User: The target is a bacterial ATP phosphoribosyltransferase regulatory subunit, or possibly one domain of it.

Its sequence is: MHFVVLGHYQLLDALLDKSLQTPDILSMIEERNLSGLVTYLSTEHPIVQILKENTQQQLNVLEHYIPNDHPALVELKIWERWLHKQGYKDIHLDITAQPPRSYYTGLFIQCHFAENESRVLTGGYYKGSIEGFGLGLTL

The starting minibinder, 74 residues long, is: NPILLRALVKIEGDTIKALVSVDGVDSEVPVVEDPDVEEPFDIAPGEPGIWVEVDANDPDAPPVARAKRNDANQ

The two are predicted to dock like this:
């Protein structure tokens, strides 16, 4: 495994008011268009402050902008610790992802592999009648 | 509190194992092929889909890891 991307589908709602979640602003977030985002949100906005940092540092920066007991942050920190225990040290945050389906409401992960750049492990937490974590592996 | 489920796969040669954590208790779970797995999963066509499940209503039930080719991705 080369590096890991973590995210949480509740982060956007924690960082950006619903009234500002327009197609234009969401597109700027996905593209990491900092100059566009400053125009619409301000330089001081948490999303701008997080996105200007290296993705490896974004989790540390995120801690300054949402409560320490916010479920998204708690889960991200538990996953970071767990991944370190499994030997995965190169961890990146992605605040931009949207759930591909409405029942994905929590943590998501993407694992990238140095020996095969097209091999991607993707995963996401879901909750129905049971709790699950679905994993797809591109071989 | 809800069950904190974490899952990952480890590929060691021809062997795939699920690394699972439930409420901070780690385990390795064999991945069993189960064509009846119903949960939607976004996987590439022709790739195995792996589901790790716990019963949130029965904390004594062990986690289960199943693999299925996801027909929705074909």
């Amino acid at each position: 495994m080369h590096f890991v991307v973590l995210g949480h589908y509740q982060l956007l709602d924690a960082l950006l008011d619903k009234s500002l979640q327009t197609p234009d602003i969401l597109s700027m977030i996905e593209e990491r268009n900092l100059s566009g985002l400053v125009t619409y949100l301000s330089t001081e906005h948490p999303i701008v402050q997080i996105l200007k940092e290296n993705t490896q540092q974004q989790l540390n920066v995120l801690e300054h902008y949402i409560p320490n007991d916010h479920p998204a942050l708690v889960e991200l920190k538990i996953w970071e610790r767990w991944l370190h225990k499994q030997g995965y040290k190169d961890i990146h945050l992605d605040i931009t992802a949207q759930p591909p389906r409405s029942y994905y409401t929590g943590l998501f992960i993407q694992c990238h592999f140095a020996e095969n750049e097209s091999r991607v492990l993707t995963g996401g937490y879901y909750k129905g009648s049971i709790e699950g974590f679905g994993l797809g592996l591109t071989l | 509190n809800p069950i904190l489920l974490r899952a990952l796969v480890k590929i060691e040669g021809d062997t795939i194992k699920a690394l699972v954590s439930v409420d901070g208790v780690d385990s390795e779970v064999p991945v069993v092929e189960d064509p009846d797995v119903e949960e939607p999963f976004d996987i590439a066509p022709g790739e195995p889909g792996i589901w790790v499940e716990v019963d949130a209503n029965d904390p004594d039930a062990p986690p289960v890891a199943r693999a299925k080719r996801n027909d929705a991705n074909q």

What is the site like?

Advisor: It combines a strand edge with a neighbouring helix. The binder's fourth strand and the following loop pair with the backbone of target E131, F133 and L135, while its first strand lies against target I78, W79, W82 and L121. Every structure and outcome here is a computed prediction, not a laboratory measurement.

User: With that binder as the parent sequence, what is the net effect of D to P at position 42?

Advisor: No net effect on binding is predicted. In this binder loop, D42 grazes target R101 and Y104, whereas proline makes a backbone hydrogen bond with target Y103. The substitution is not kept.

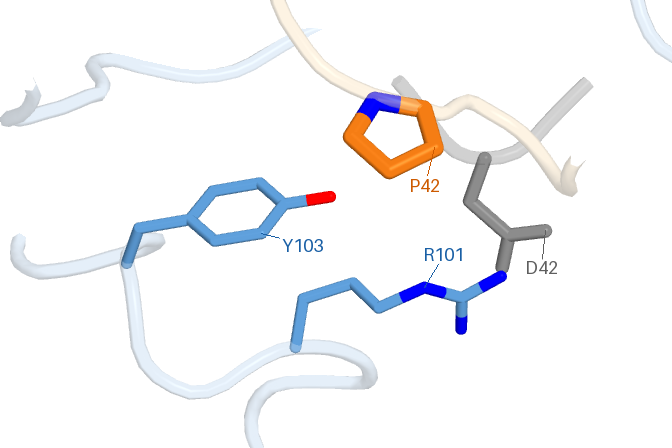
D to P at position 42, with the old side chain gray, the new one orange, and target R101 and Y103 blue. In every panel, a dashed line is a polar contact in that particular model; the text counts only contacts that most of the models share.

User: Good or bad for binding: P to F at position 40 with V to Y at position 54?

Advisor: Neither, as modelled. Loop position 40 loses its faint contact with target Y103 and Y104. Loop position 54 keeps its hydrogen bond to target E131, which uses only backbone atoms.

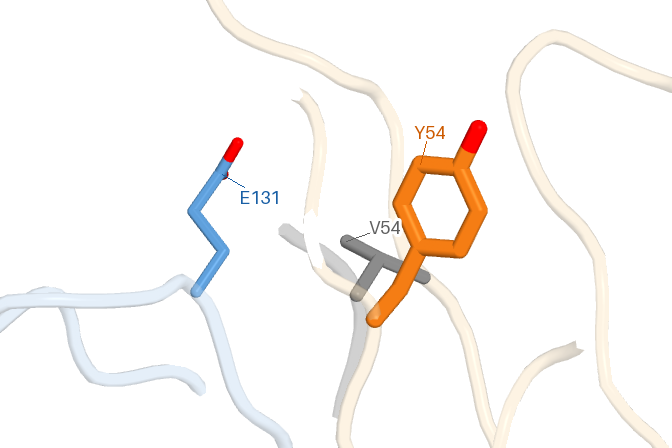
V to Y at position 54, beside target E131.

User: Is binding enhanced by I to H at position 3 with A to R at position 7?

Advisor: No, predicted binding is greatly diminished. In the parent, loop residue I3 brushes target E131 and first-strand A7 rests on target F133. The mutant cannot be placed reliably. A long, charged arginine may suit that hydrophobic spot poorly, though either substitution could contribute.

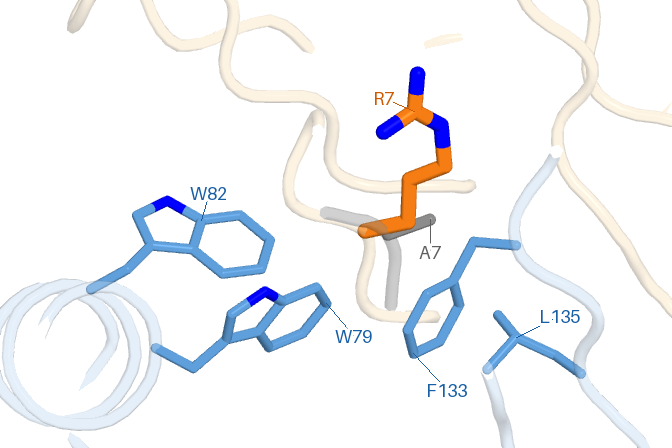
A to R at position 7, with target W79, W82, F133 and L135.

User: What is the net effect of E to V at position 47?

Advisor: Essentially none is expected. This fourth-strand residue keeps its contact with target L137 and loses that with T138, so its charge seems dispensable.

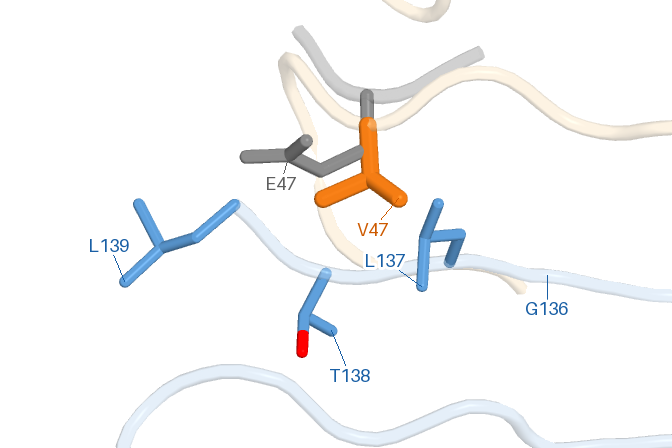
E to V at position 47, with target L137 and T138.

User: Is V to W at position 9 good or bad?

Advisor: Bad, by the prediction. The first-strand valine sits against target L121, and the mutant's placement is uncertain. Tryptophan is probably too bulky here.

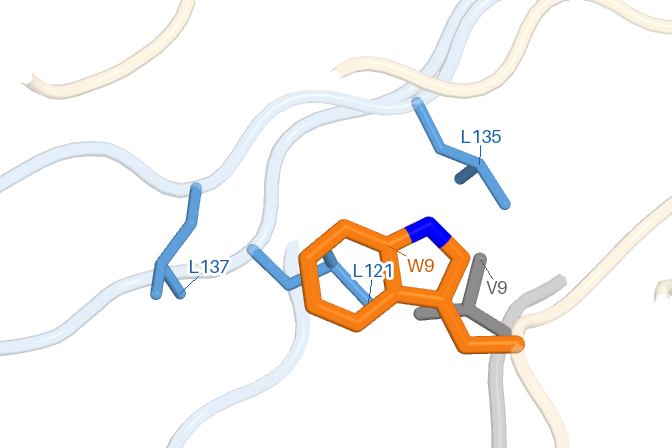
V to W at position 9, with target L121, L135 and L137.

User: Does V to M at position 52 enhance binding?

Advisor: No, computed binding is diminished. Binder V52 pairs with the backbone of target F133, and the mutant has no dependable arrangement on the target. Valine's branched shape favors strands, so it may support this pairing better than flexible methionine.

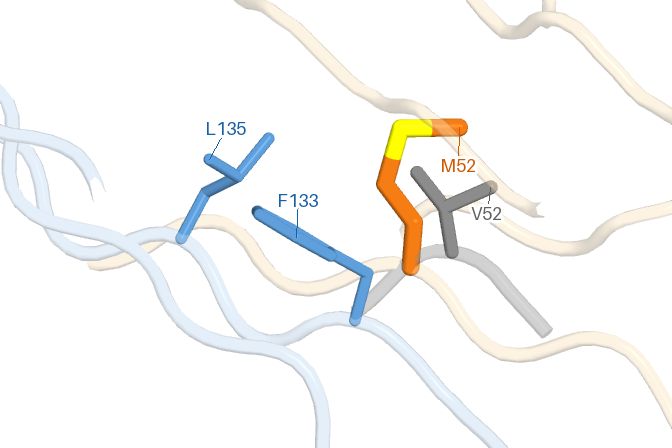
V to M at position 52, with target F133 and L135.

User: What is the net result of R to A at position 6 with F to E at position 41?

Advisor: No net change is predicted. In the first strand, alanine retains target W79 and W82 but gives up I78, which binder L4 now covers. Loop position 41 leaves target G134 and only skims Y103. Opposing effects could be cancelling.

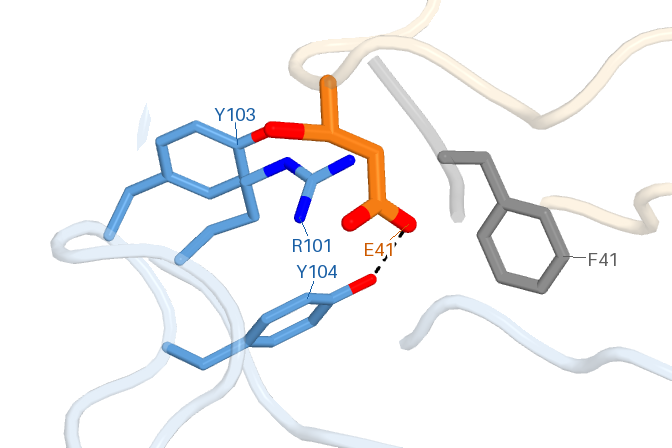
F to E at position 41 near target Y103 and Y104, with the parent overlaid on the mutant's pose.

User: Good or bad: L to K at position 4 with E to S at position 39?

Advisor: Neither, in the prediction. Loop position 4 loses its light touch on target E75 and I78, and loop position 39 has no consistent contact either way. Binder L5 and D26 gain hydrogen bonds to target Y125 and Q86, respectively, without evident benefit.

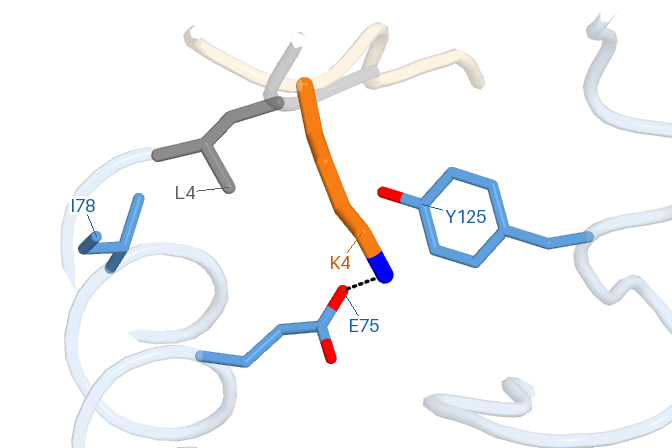
L to K at position 4, with target E75, I78 and Y125.

User: Is binding enhanced by L to F at position 19 with F to S at position 41?

Advisor: No, it is expected to fall sharply. In the parent, second-strand L19 meets target W82 and Q86, and F41 meets target G134. The mutant has no trustworthy placement. Crowding at 19 and lost aromatic packing at 41 are both possible, although the mutant carrying E41 tolerates losing that ring.

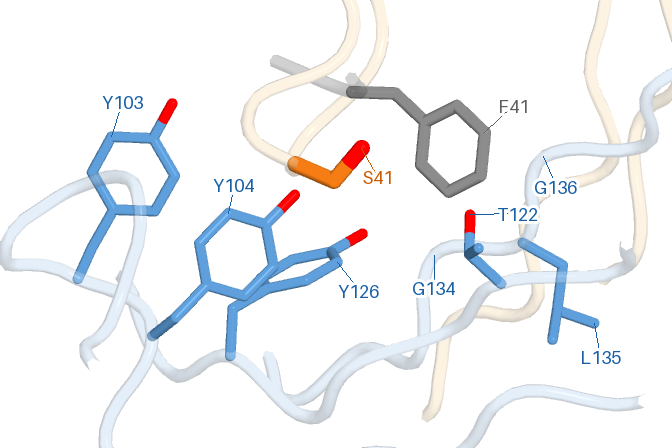
F to S at position 41, overlaid on the parent's pose, with target Y103, Y104, Y126 and G134.

User: What is the net effect of A to V at position 7 with V to D at position 52?

Advisor: A large predicted loss. Both parent residues engage target F133, and the mutant's position on the target is unresolved. Valine may crowd position 7, and aspartate is charged and a poor strand former, but their effects cannot be separated.

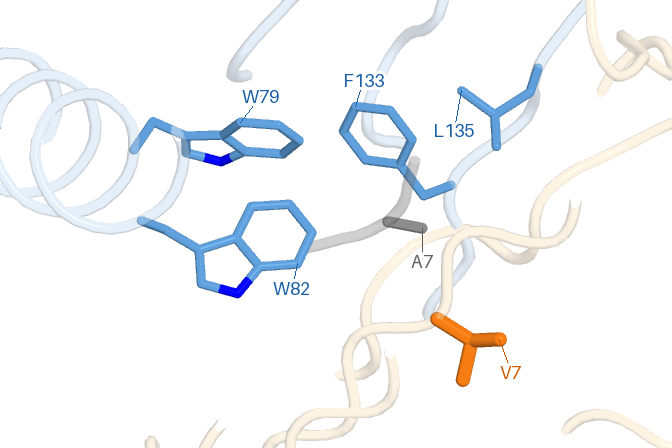
A to V at position 7, overlaid on the parent's pose, with target W79, W82 and F133.

User: Good or bad: R to L at position 6 with D to P at position 42?

Advisor: Good for predicted binding, and this mutant becomes the parent sequence. Leucine contacts target I78, W79 and W82 just as arginine does, but brings no charge to that hydrophobic patch. Binder P42 only grazes target R101, Y103 and Y104. Since the proline alone is neutral, leucine probably drives the gain, though the two may cooperate.

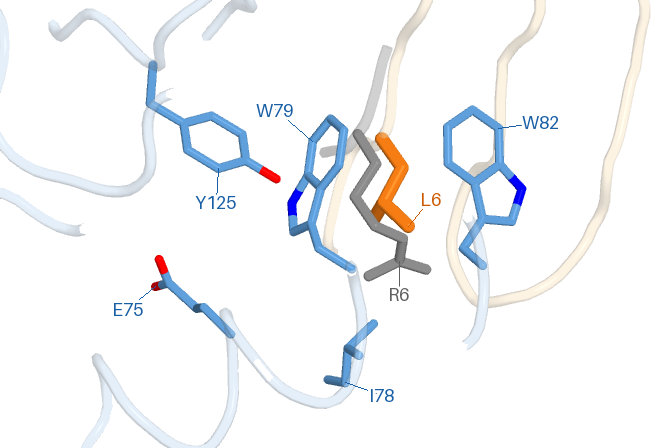
R to L at position 6, with target I78, W79 and W82.

User: Does F to Y at position 41 enhance binding?

Advisor: Yes, modelled binding is enhanced, and Y41 joins the parent sequence. Beforehand, binder F41 lies against target Y103 and Y126, with a backbone hydrogen bond to Y104. Tyrosine keeps such a bond and packs against target Y104 and G123 instead. Its hydroxyl may favor a different seating of the ring.

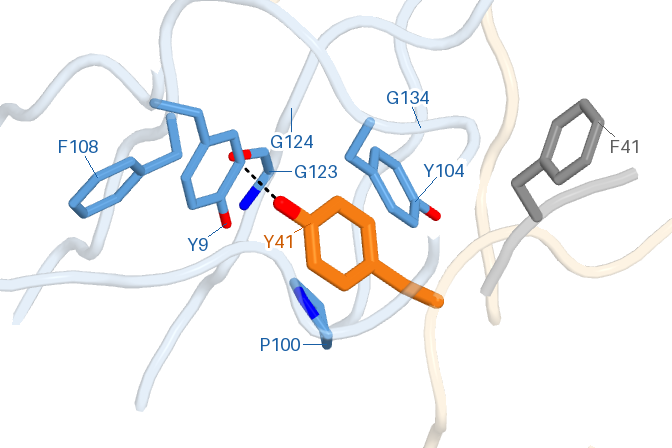
F to Y at position 41 near target Y104 and G123, with the parent overlaid on the mutant's pose.

User: What is the net effect of A to Y at position 7?

Advisor: A large loss is predicted. Alanine fits against target F133, while the tyrosine mutant has no reliable placement. This single substitution suggests there is little room at position 7.

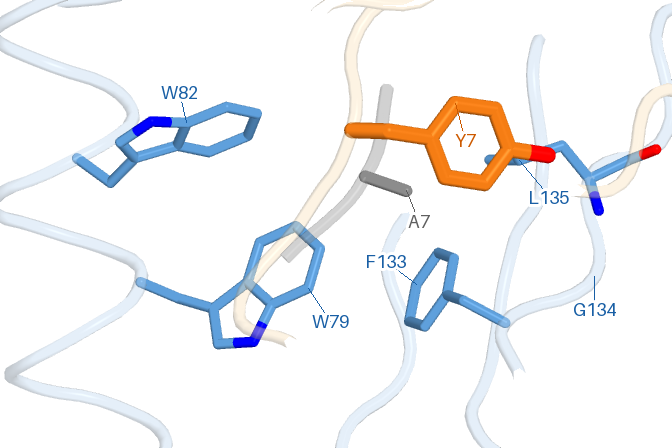
A to Y at position 7, overlaid on the parent's pose, with target W79, W82 and F133.

User: Good or bad: A to F at position 7 with G to I at position 49?

Advisor: Very bad, as computed. Binder F7 reaches target G134 and L135 as well as F133, while fourth-strand position 49 still only brushes L135. However, the binder shifts, and its E53 and V54 lose their hydrogen bonds to target Y126 and E131. The ring may push the binder out of place, though isoleucine could contribute.

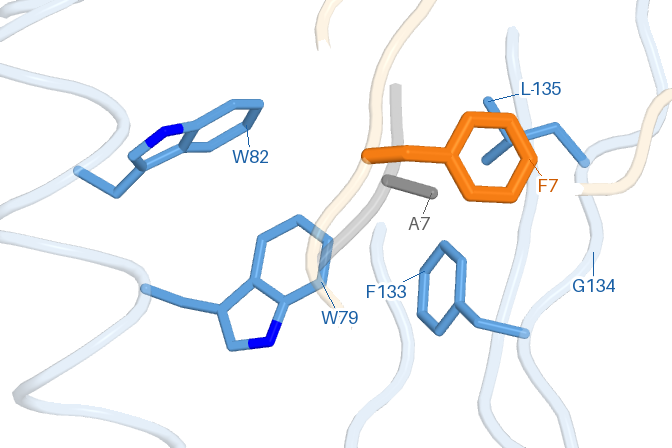
A to F at position 7, with target F133, G134 and L135.

User: Is binding enhanced by L to F at position 6 with P to W at position 48?

Advisor: No, predicted binding is diminished. Binder F6 keeps leucine's helix contacts and adds target L107. Fourth-strand W48 replaces proline's glancing contacts with a backbone hydrogen bond to target L137 and packing against L139. These added contacts do not explain the decline.

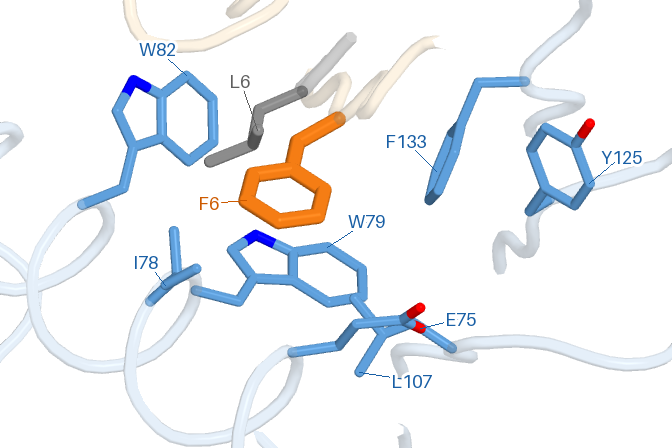
L to F at position 6, with target I78, W79, W82 and L107.

User: What is the net effect of P to L at position 48?

Advisor: A large gain in predicted binding, and the substitution is kept. Proline only skims target L135, G136 and L137, whereas leucine pairs with the backbone of L137 and rests against L139. Proline lacks a backbone NH, so replacing it plausibly extends the strand pairing. The mutant with F6 and W48 also makes this bond yet fares worse, so side-chain fit at one or both positions probably matters too.

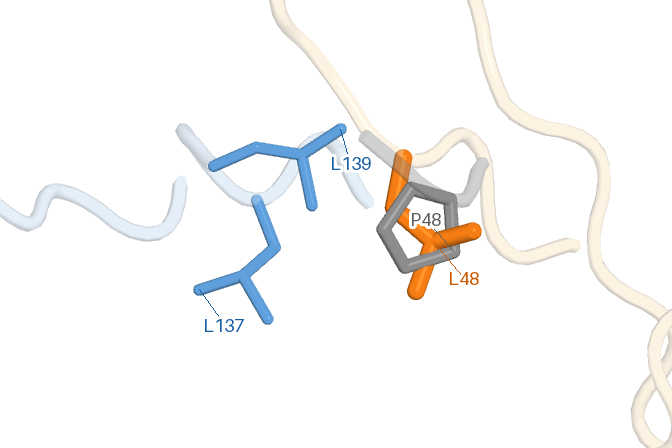
P to L at position 48, with target L137 and L139.

User: Which design is best overall?

Advisor: The one combining R to L at position 6, F to Y at position 41, D to P at position 42 and P to L at position 48. It is predicted to bind far better than the start, with a confidently modelled interface.

Its sequence is: NPILLLALVKIEGDTIKALVSVDGVDSEVPVVEDPDVEEPYPIAPGELGIWVEVDANDPDAPPVARAKRNDANQ

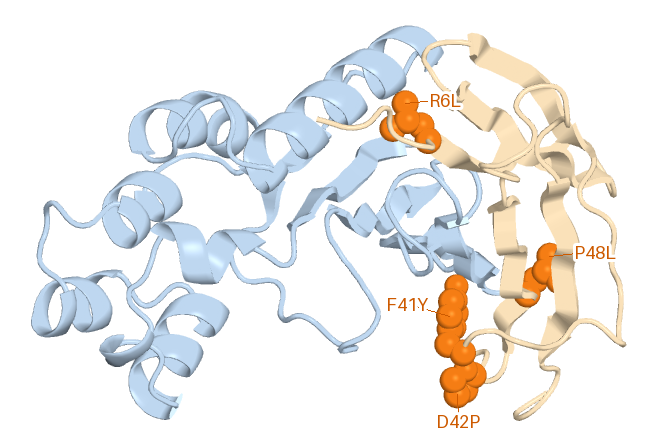
The final complex, with the target pale blue, the binder pale orange, and side chains that differ from the start as orange spheres.

User: What does this target want from a binder?

Advisor: The predictions favor extended backbone pairing, joining binder positions 46, 48, 50, 52 and 54 to target L139, L137, L135, F133 and E131, respectively. Along that stretch they prefer leucine to proline at 48 and valine to methionine at 52, while 47 and 54 appear more tolerant.

They also favor snug hydrophobic packing: binder L6 against target I78, W79 and W82, a small A7 against target F133, and V9 against target L121. Binder L8 and L19 help cover target W82. At loop position 41, tyrosine is preferred to phenylalanine, and in the best design it lies against target Y103, Y126 and G134.

The predictions argue against enlarging position 7, since every mutant that does so fares far worse, and against tryptophan at 9. Phenylalanine at 19, serine at 41, aspartate at 52 and the combination of F6 with W48 are also suspect, though that evidence comes only from paired substitutions.